How does a binder grip a surface where greasy and charged side chains sit side by side? That was the problem posed by this site on a transcriptional regulator from Cyanobacteriota. Its helices displayed aromatic and aliphatic groups, which generally favor burial, among acids and bases, which give up their water only at a cost.

The target sequence was: MKEMKMPTSDSYRESLIESLKDAEHAGGFIGAILEEKDPEPALLRNAIRKVIEARIRMNALSESAKEHHEKLDKMLTESGGSEIYCLVELLEALGFKLEITVADPEWSADSESTDFGESELSPEPANL

The starting binder was this nanobody: EVQLVESGGGLVQAGGSLRLSCVASGISELSFAVAWYRQPPGNERDWVATIIRDKTYYADSVKGRFTVSRDNAKNTLYLQMNSLEPEDTATYYCWDYKNDIWGQGTLVTVSS

The predicted pose of the binder on its target:
Amino acid sequence: MKEMKMPTSDSYRESLIESLKDAEHAGGFIGAILEEKDPEPALLRNAIRKVIEARIRMNALSESAKEHHEKLDKMLTESGGSEIYCLVELLEALGFKLEITVADPEWSADSESTDFGESELSPEPANL
Amino acid sequence: EVQLVESGGGLVQAGGSLRLSCVASGISELSFAVAWYRQPPGNERDWVATIIRDKTYYADSVKGRFTVSRDNAKNTLYLQMNSLEPEDTATYYCWDYKNDIWGQGTLVTVSS
Repeated sequence: MKEMKMPTSDSYRESLIESLKDAEHAGGFIGAILEEKDPEPALLRNAIRKVIEARIRMNALSESAKEHHEKLDKMLTESGGSEIYCLVELLEALGFKLEITVADPEWSADSESTDFGESELSPEPANL
Repeated sequence: EVQLVESGGGLVQAGGSLRLSCVASGISELSFAVAWYRQPPGNERDWVATIIRDKTYYADSVKGRFTVSRDNAKNTLYLQMNSLEPEDTATYYCWDYKNDIWGQGTLVTVSS
């Protein structure tokens, strides 16, 4: 008797995208993809698309990020990011490790305060 | 042939603990990203936890109670489940990102 259907690649993709709403997880995911030694041609492109989808679901994708993603996605579709992987390999051979970390919690829109006066240099969020 | 085999499931009372194992065969090592998912009876699958190399990530419903870990020498992924609740009843599956394969699952039943 079939208790339940086997999970499919589509079902794990949805769960993965939801988990990538966590910014540290998203950065770690991309970083791990860049450390892959024999990447399939579409690996980096597909990983980036999942992170972008997570940001879209959060209503947190800026116009600038959208434009950069469109350009990069075309390049990755053509090349798979071979130059990026070569850079990562060179950095490792030189004794460095590339890490992707969260730069600024300002990208989190859930608890953002727009009242100013508490921080002299708090940048105003761009309206998207 | 690449296979994932989950084990360690069973019947446990609420508040108890279980440790699940997932052993990979047919490959020399698990991929850089491996995860646990679960499917409660009659419900959709839920993400539980992911380990990416040496970093771990958890669904909110299990944070503080479950711990994912891996032993590369044994090619094994673990899930330590503490403070189990009846809502944790599900079939637990491991998943390997690079090979895109799932195990057969191991059933965990938490009785009140």

All the structures and effects on binding described here were a model's predictions, presumably reasonable guesses, and none was measured. Residues are numbered sequentially along each chain, not by an antibody scheme.

At the outset, the binder's CDR1 placed Phe32 against target Ile33 and Glu36. In CDR2, Arg53 paired with target Glu35, and Tyr57 rested on target His25. In CDR3, Trp95 and Tyr97 met target Tyr12 and Phe29, respectively, while framework residues added further contacts. Each step began from the best design so far, the working design, and was judged against it.

## Step 1: Y57S and W95S

Two aromatic residues became serines through Y57S and W95S, a combination expected to reduce affinity. Their rings had covered target His25 and Tyr12, and without them the binder could not be placed reliably. Serine probably offered too little surface, though neither substitution could be blamed separately. Both were dropped.

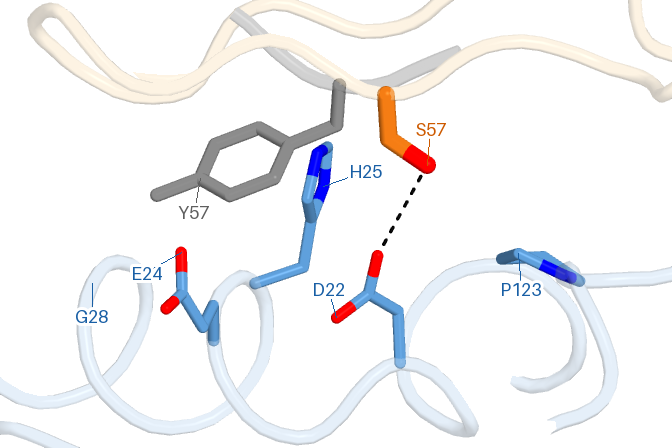
Y57S is shown near target Glu24 and His25, with the old side chain gray, the new one orange and target residues blue. Only one of the repeated predictions is pictured each time, with dashes for its possible hydrogen bonds; the text counts only contacts that most of the models share.

## Step 2: A33L

A33L, in CDR1, was expected to enhance affinity. Alanine had made no consistent contact, whereas leucine reached target Phe29, plausibly burying more of that hydrophobic ring. Elsewhere, binder Ile52 gained a contact with target Gly28, and binder Trp102 lost one with target Pro7. Leu33 entered the working design.

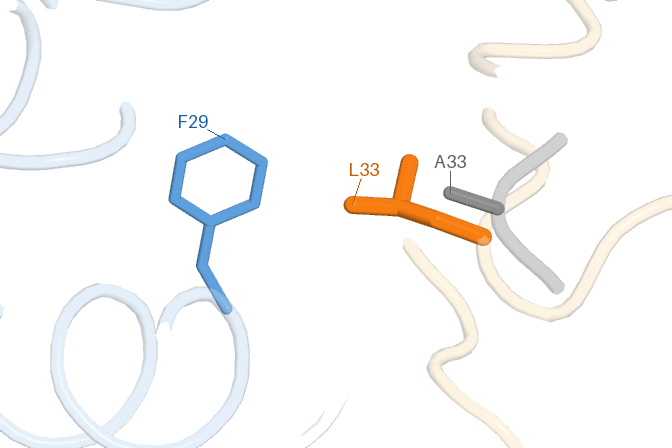
A33L is shown beside target Phe29.

## Step 3: K98E

Reversing a CDR3 charge with K98E left the expected affinity about the same. Lysine had formed a salt bridge with target Glu36, and glutamate put a like charge beside it. The contacts did not explain why this cost so little. Lysine stayed.

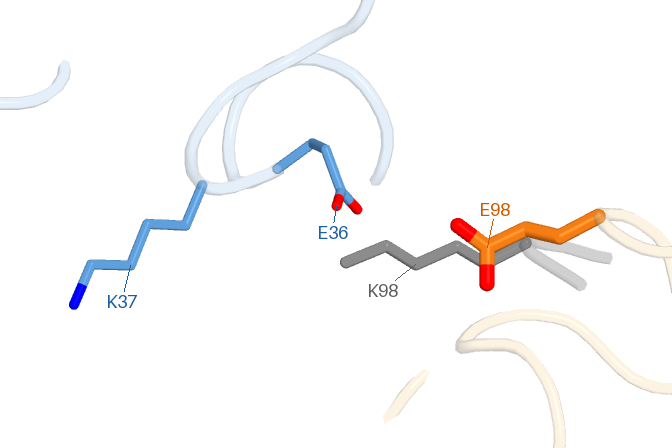
K98E appears with target Glu36 and Lys37.

## Step 4: R53Y and Y97E

Together, R53Y and Y97E were expected to reduce affinity greatly. Arg53 had bridged to target Glu35 and hydrogen-bonded to the backbone of target Ala32, while Tyr97 had lain against target Leu16, Phe29 and Ile33. No trustworthy pose emerged. Losing the charge pair, bringing an acid to a greasy patch, or both could have been responsible.

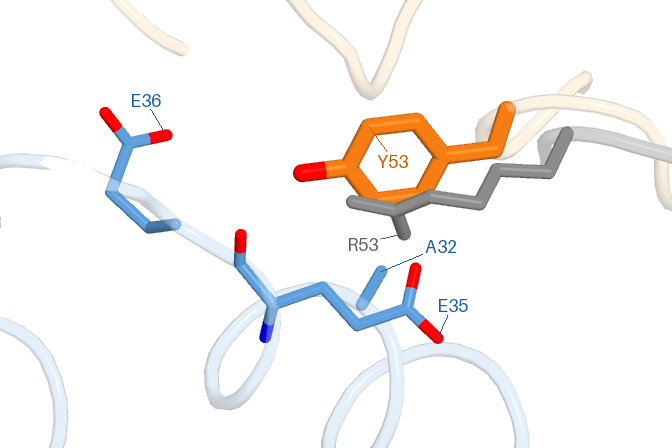
R53Y is drawn with target Ala32, Glu35 and Glu36.

## Step 5: Y57Q and Y97S

A large reduction in affinity was expected from Y57Q with Y97S. Tyr57 had leaned on target Glu24 and His25, and Tyr97 on the patch around target Phe29. With both rings replaced by smaller polar groups, the binder's placement became uncertain. Lost packing was a likely cause, but the two effects could not be separated.

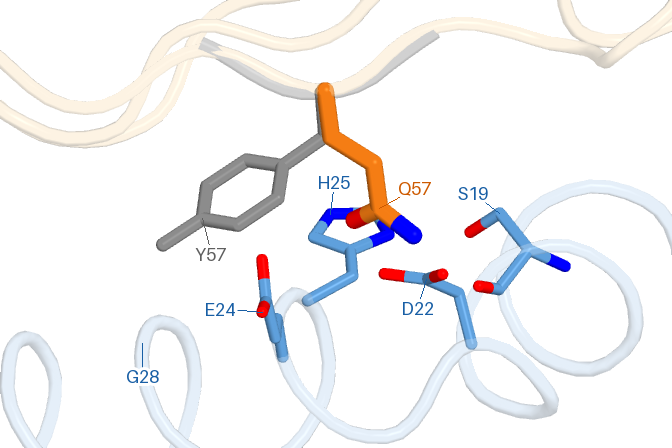
Y57Q, laid onto the earlier design's pose, appears near target Asp22, Glu24 and His25.

## Step 6: Y57R

On its own, Y57R was expected to reduce affinity sharply. Arginine might have seemed a natural partner for target Glu24, yet the model found no convincing arrangement. This suggested that a ring lying against target Glu24 and His25 was worth more than an opposite charge nearby.

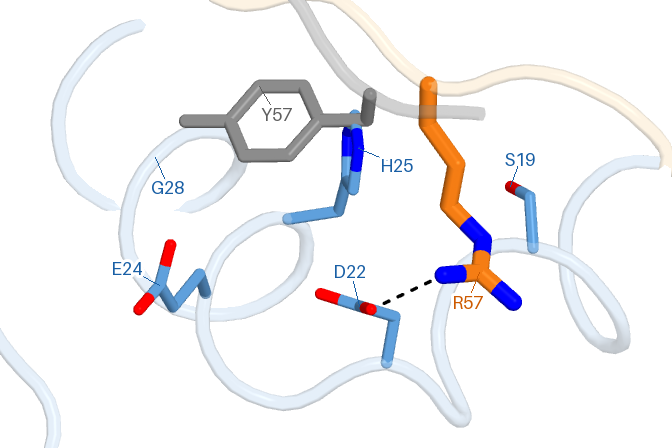
Y57R is shown with target Asp22, Glu24 and His25.

## Step 7: R53L

R53L put leucine in CDR2 and was expected to reduce affinity. Arginine's salt bridge to target Glu35 and its hydrogen bond to the target Ala32 backbone disappeared, and leucine only grazed target Glu35 and Lys97. Binder Asp100 also lost contact with target Tyr12. A hydrocarbon apparently suited this charged spot poorly.

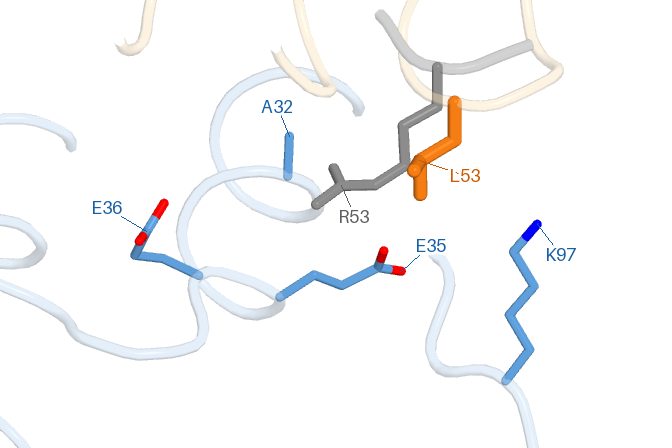
R53L appears among target Ala32, Glu35, Glu36 and Lys97.

## Step 8: Y97W

Enlarging a CDR3 ring with Y97W was expected to leave affinity essentially unchanged. Tryptophan still met target Phe29 and Ile33 but no longer Leu16. Meanwhile, binder Lys55 reached target Glu99, and binder Tyr57 reached target Gly28. Gains and losses may have cancelled, and the working design still carried only A33L.

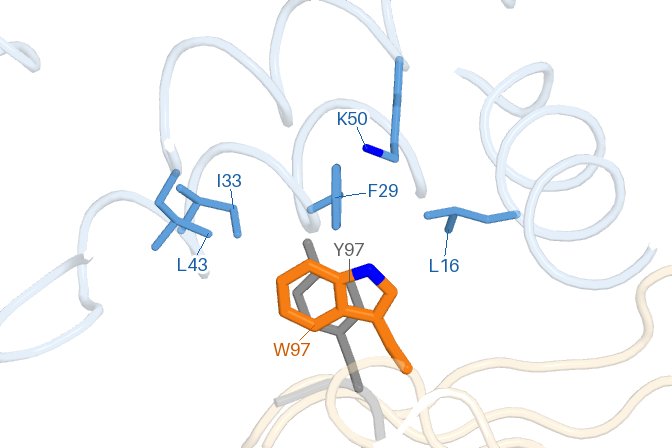
Y97W is drawn with target Leu16, Phe29 and Ile33.

## Step 9: Y97I

At the same position, Y97I was expected to enhance affinity. Tyrosine had pressed against target Leu16, Phe29 and Ile33, whereas isoleucine merely brushed target Tyr12 and Leu16. Its hydrophobic character matched the neighborhood, but these sparser contacts did not account for the gain. Ile97 was carried forward.

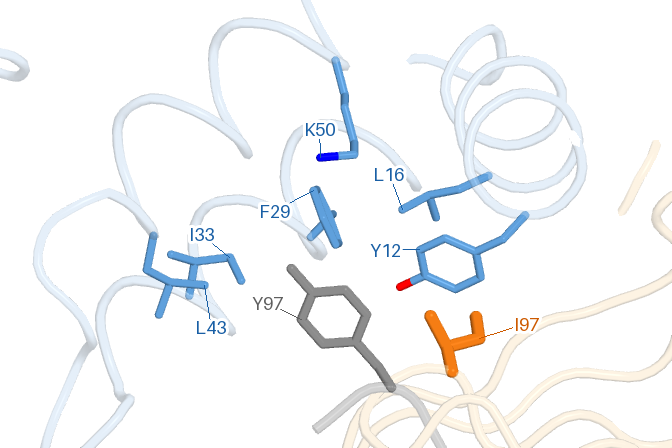
Y97I is shown among target Tyr12, Leu16, Phe29 and Ile33.

## Step 10: R53P

Reduced affinity was expected for R53P. Proline kept only a faint contact with target Glu35 and could not replace the salt bridge. The binder shifted, and its Tyr37 lost a hydrogen bond to the backbone of target Ser15. The missing charge probably mattered, and proline may also have constrained the loop.

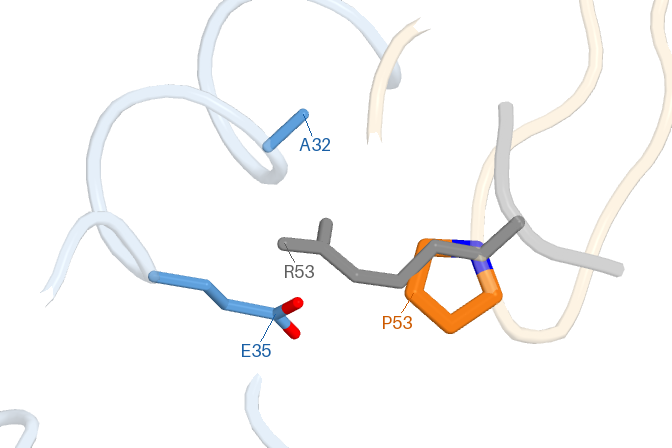
R53P appears beside target Ala32 and Glu35.

## Step 11: R53E

The charge reversal R53E was expected to reduce affinity severely. Where arginine had paired with target Glu35, two acids now faced each other. The pose moved, again breaking the bond from binder Tyr37 to target Ser15. Repulsion on top of lost attraction was the natural reading, and arginine remained.

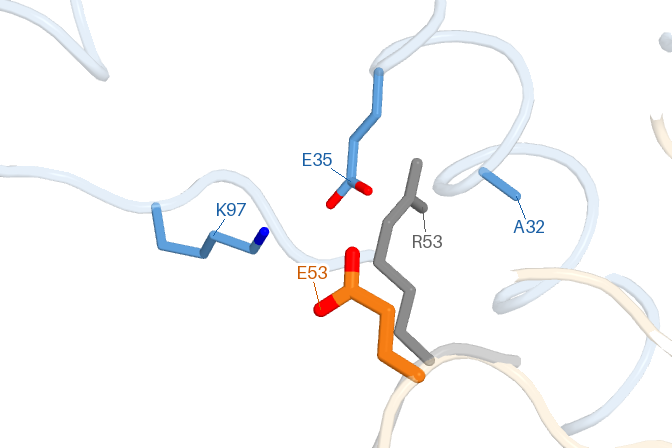
R53E is drawn with target Ala32, Glu35 and Lys97.

## Step 12: Y57N and K98R

Combining Y57N with K98R was expected to reduce affinity. Asn57 retained target His25 and hydrogen-bonded to the target Ser19 backbone, but gave up Glu24. Arg98 traded the salt bridge with target Glu36 for one with Glu40, and also touched target Leu43.

As the binder moved, its Phe32 and Ile52 gained contacts while its Tyr37 and Trp47 lost some. The new interactions apparently did not repay the old, though neither substitution was tested alone.

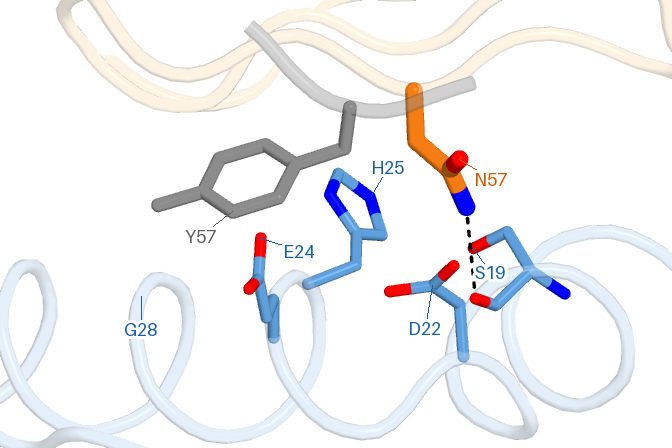
Y57N is shown near target Ser19, Glu24 and His25.

## Step 13: Y57F and I97Y

Y57F came with I97Y, which restored the original tyrosine, and the pair was expected to enhance affinity greatly. Phe57 kept the contacts with target Glu24 and His25. In a shifted pose, Tyr97 nestled among target Leu16, Phe29, Ile33, Leu43 and Lys50, hydrogen-bonding to that lysine. In the framework, Glu44 gained a hydrogen bond to target Ser11, and Tyr37 moved from target Ser15 to Tyr12.

Both substitutions were kept. The result differed from the working design of step 2 only by Y57F, so with Tyr97 present, removing one hydroxyl at position 57 accounted for the predicted advantage over that design. Perhaps it let the binder settle into a position where Tyr97 fitted better.

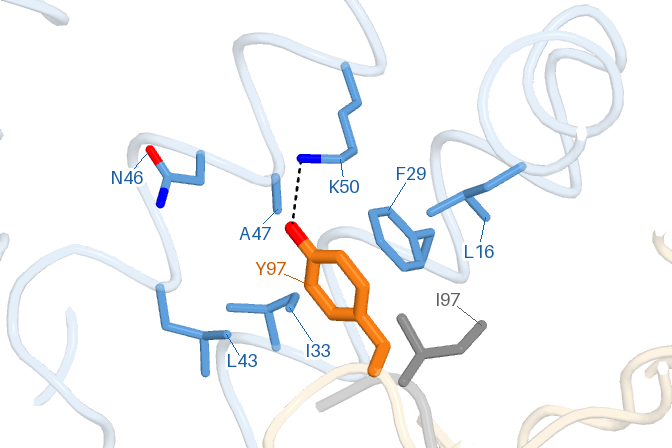
I97Y, with the old binder laid onto the new pose, appears among target Leu16, Phe29, Ile33, Leu43 and Lys50.

## Step 14: Y97F

Removing a hydroxyl in CDR3, through Y97F, was expected to reduce affinity substantially. Phenylalanine held on to target Phe29 and Ile33 but lost Leu16, Leu43 and the hydrogen bond to Lys50. The pose changed, separating binder Glu44 from target Ser11. The hydroxyl seemed to anchor this particular arrangement, since tryptophan and isoleucine had managed without it earlier.

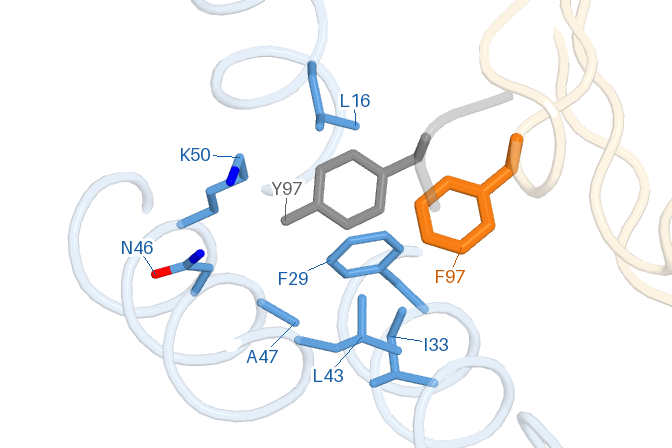
Y97F is drawn with target Phe29, Ile33, Leu43 and Lys50.

## Step 15: F57L

With F57L, a steep reduction in affinity was expected. Leucine touched the same target residues, Glu24 and His25, but the binder shifted, losing hydrogen bonds from its Glu44 to target Ser11 and from its Trp47 backbone to target Ser15. A flat ring probably positioned the binder in a way that a branched chain could not.

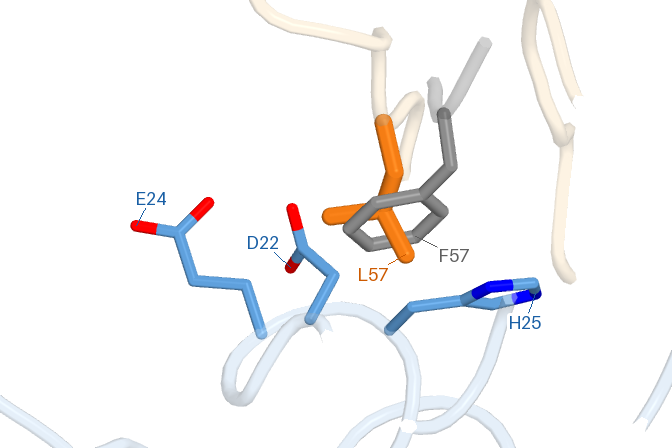
F57L appears beside target Asp22, Glu24 and His25.

## Step 16: K98W

K98W was expected to reduce affinity by a wide margin. Lysine had by now both a salt bridge to target Glu36 and a hydrogen bond to the target Lys37 backbone. Tryptophan simply lay against Glu36, and the pose moved. Because glutamate had been tolerated earlier, charge alone was an incomplete explanation. Bulk, or the demands of the newer pose, may have mattered.

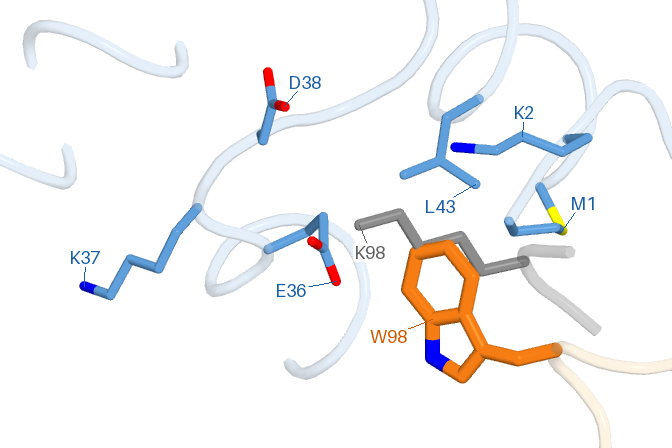
K98W is shown with target Glu36, Lys37 and Asp38.

## Step 17: W95M

The CDR3 substitution W95M was expected to reduce affinity strongly. Tryptophan had spanned target Tyr12 and Leu16, while methionine scarcely reached Tyr12. The binder shifted, and its framework lost contacts with target Ser11 and Ser15. A slim, flexible chain presumably could not stand in for the broad indole ring.

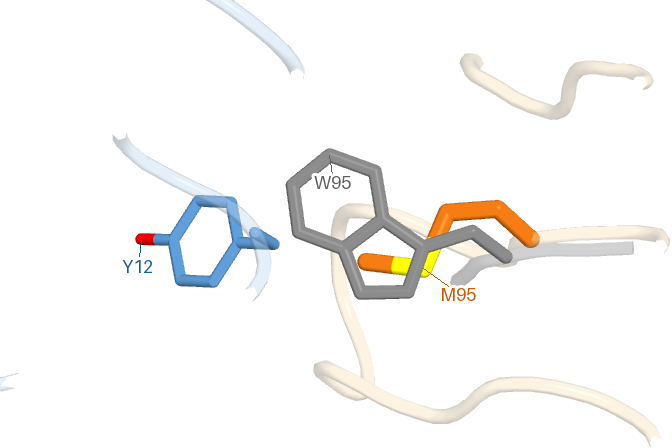
W95M, with the old binder laid onto the new pose, is drawn beside target Tyr12.

## Step 18: R53G

Removing a side chain altogether, R53G was expected to reduce affinity greatly. Arginine had paired with target Glu35 and rested against target Lys97, but glycine made no lasting contact. The pose shifted, parting binder Tyr37 and Glu44 from target Tyr12 and Ser11. Added loop flexibility may have compounded the loss of the salt bridge.

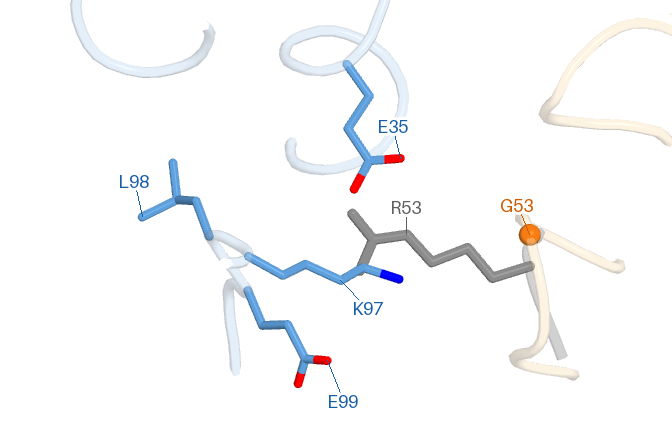
R53G appears near target Glu35, Lys97 and Glu99.

## The resulting design and its lessons

The best design overall came from step 13. It differed from the start only by A33L and Y57F, which together were expected to enhance affinity greatly.

Its sequence was: EVQLVESGGGLVQAGGSLRLSCVASGISELSFLVAWYRQPPGNERDWVATIIRDKTFYADSVKGRFTVSRDNAKNTLYLQMNSLEPEDTATYYCWDYKNDIWGQGTLVTVSS

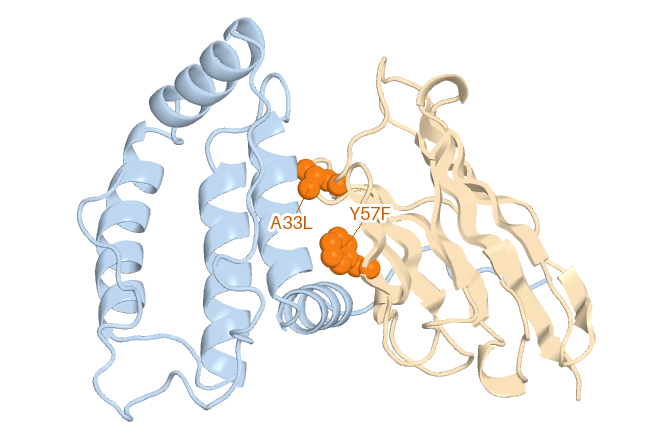
The whole final complex is shown with the target pale blue, the binder pale orange and the side chains that differ from the start as orange spheres.

The predictions favored a binder that covered the target's hydrophobic residues with well-fitted side chains: leucine at position 33 against target Phe29, tryptophan at 95 over target Tyr12 and Leu16, and tyrosine at 97, spanning the greasy patch and bonding to target Lys50. At binder position 57, they favored phenylalanine against target Glu24 and His25. A hydroxyl was thus better omitted from one ring and retained on another.

Around these contacts, the model preferred arginine at binder position 53, facing target Glu35. Lysine at 98 suited target Glu36, although the evidence for its charge was mixed. The framework took part too, and the bond from its Glu44 to target Ser11 vanished in every poorer variant of the final design.

The predictions argued against polar, charged or aliphatic replacements for the ring at 57, a neutral or acidic residue at 53, a smaller side chain at 95 and a bulky aromatic at 98. At 97 the preference depended on the rest of the binder, and with Phe57 in place it was for tyrosine, hydroxyl included.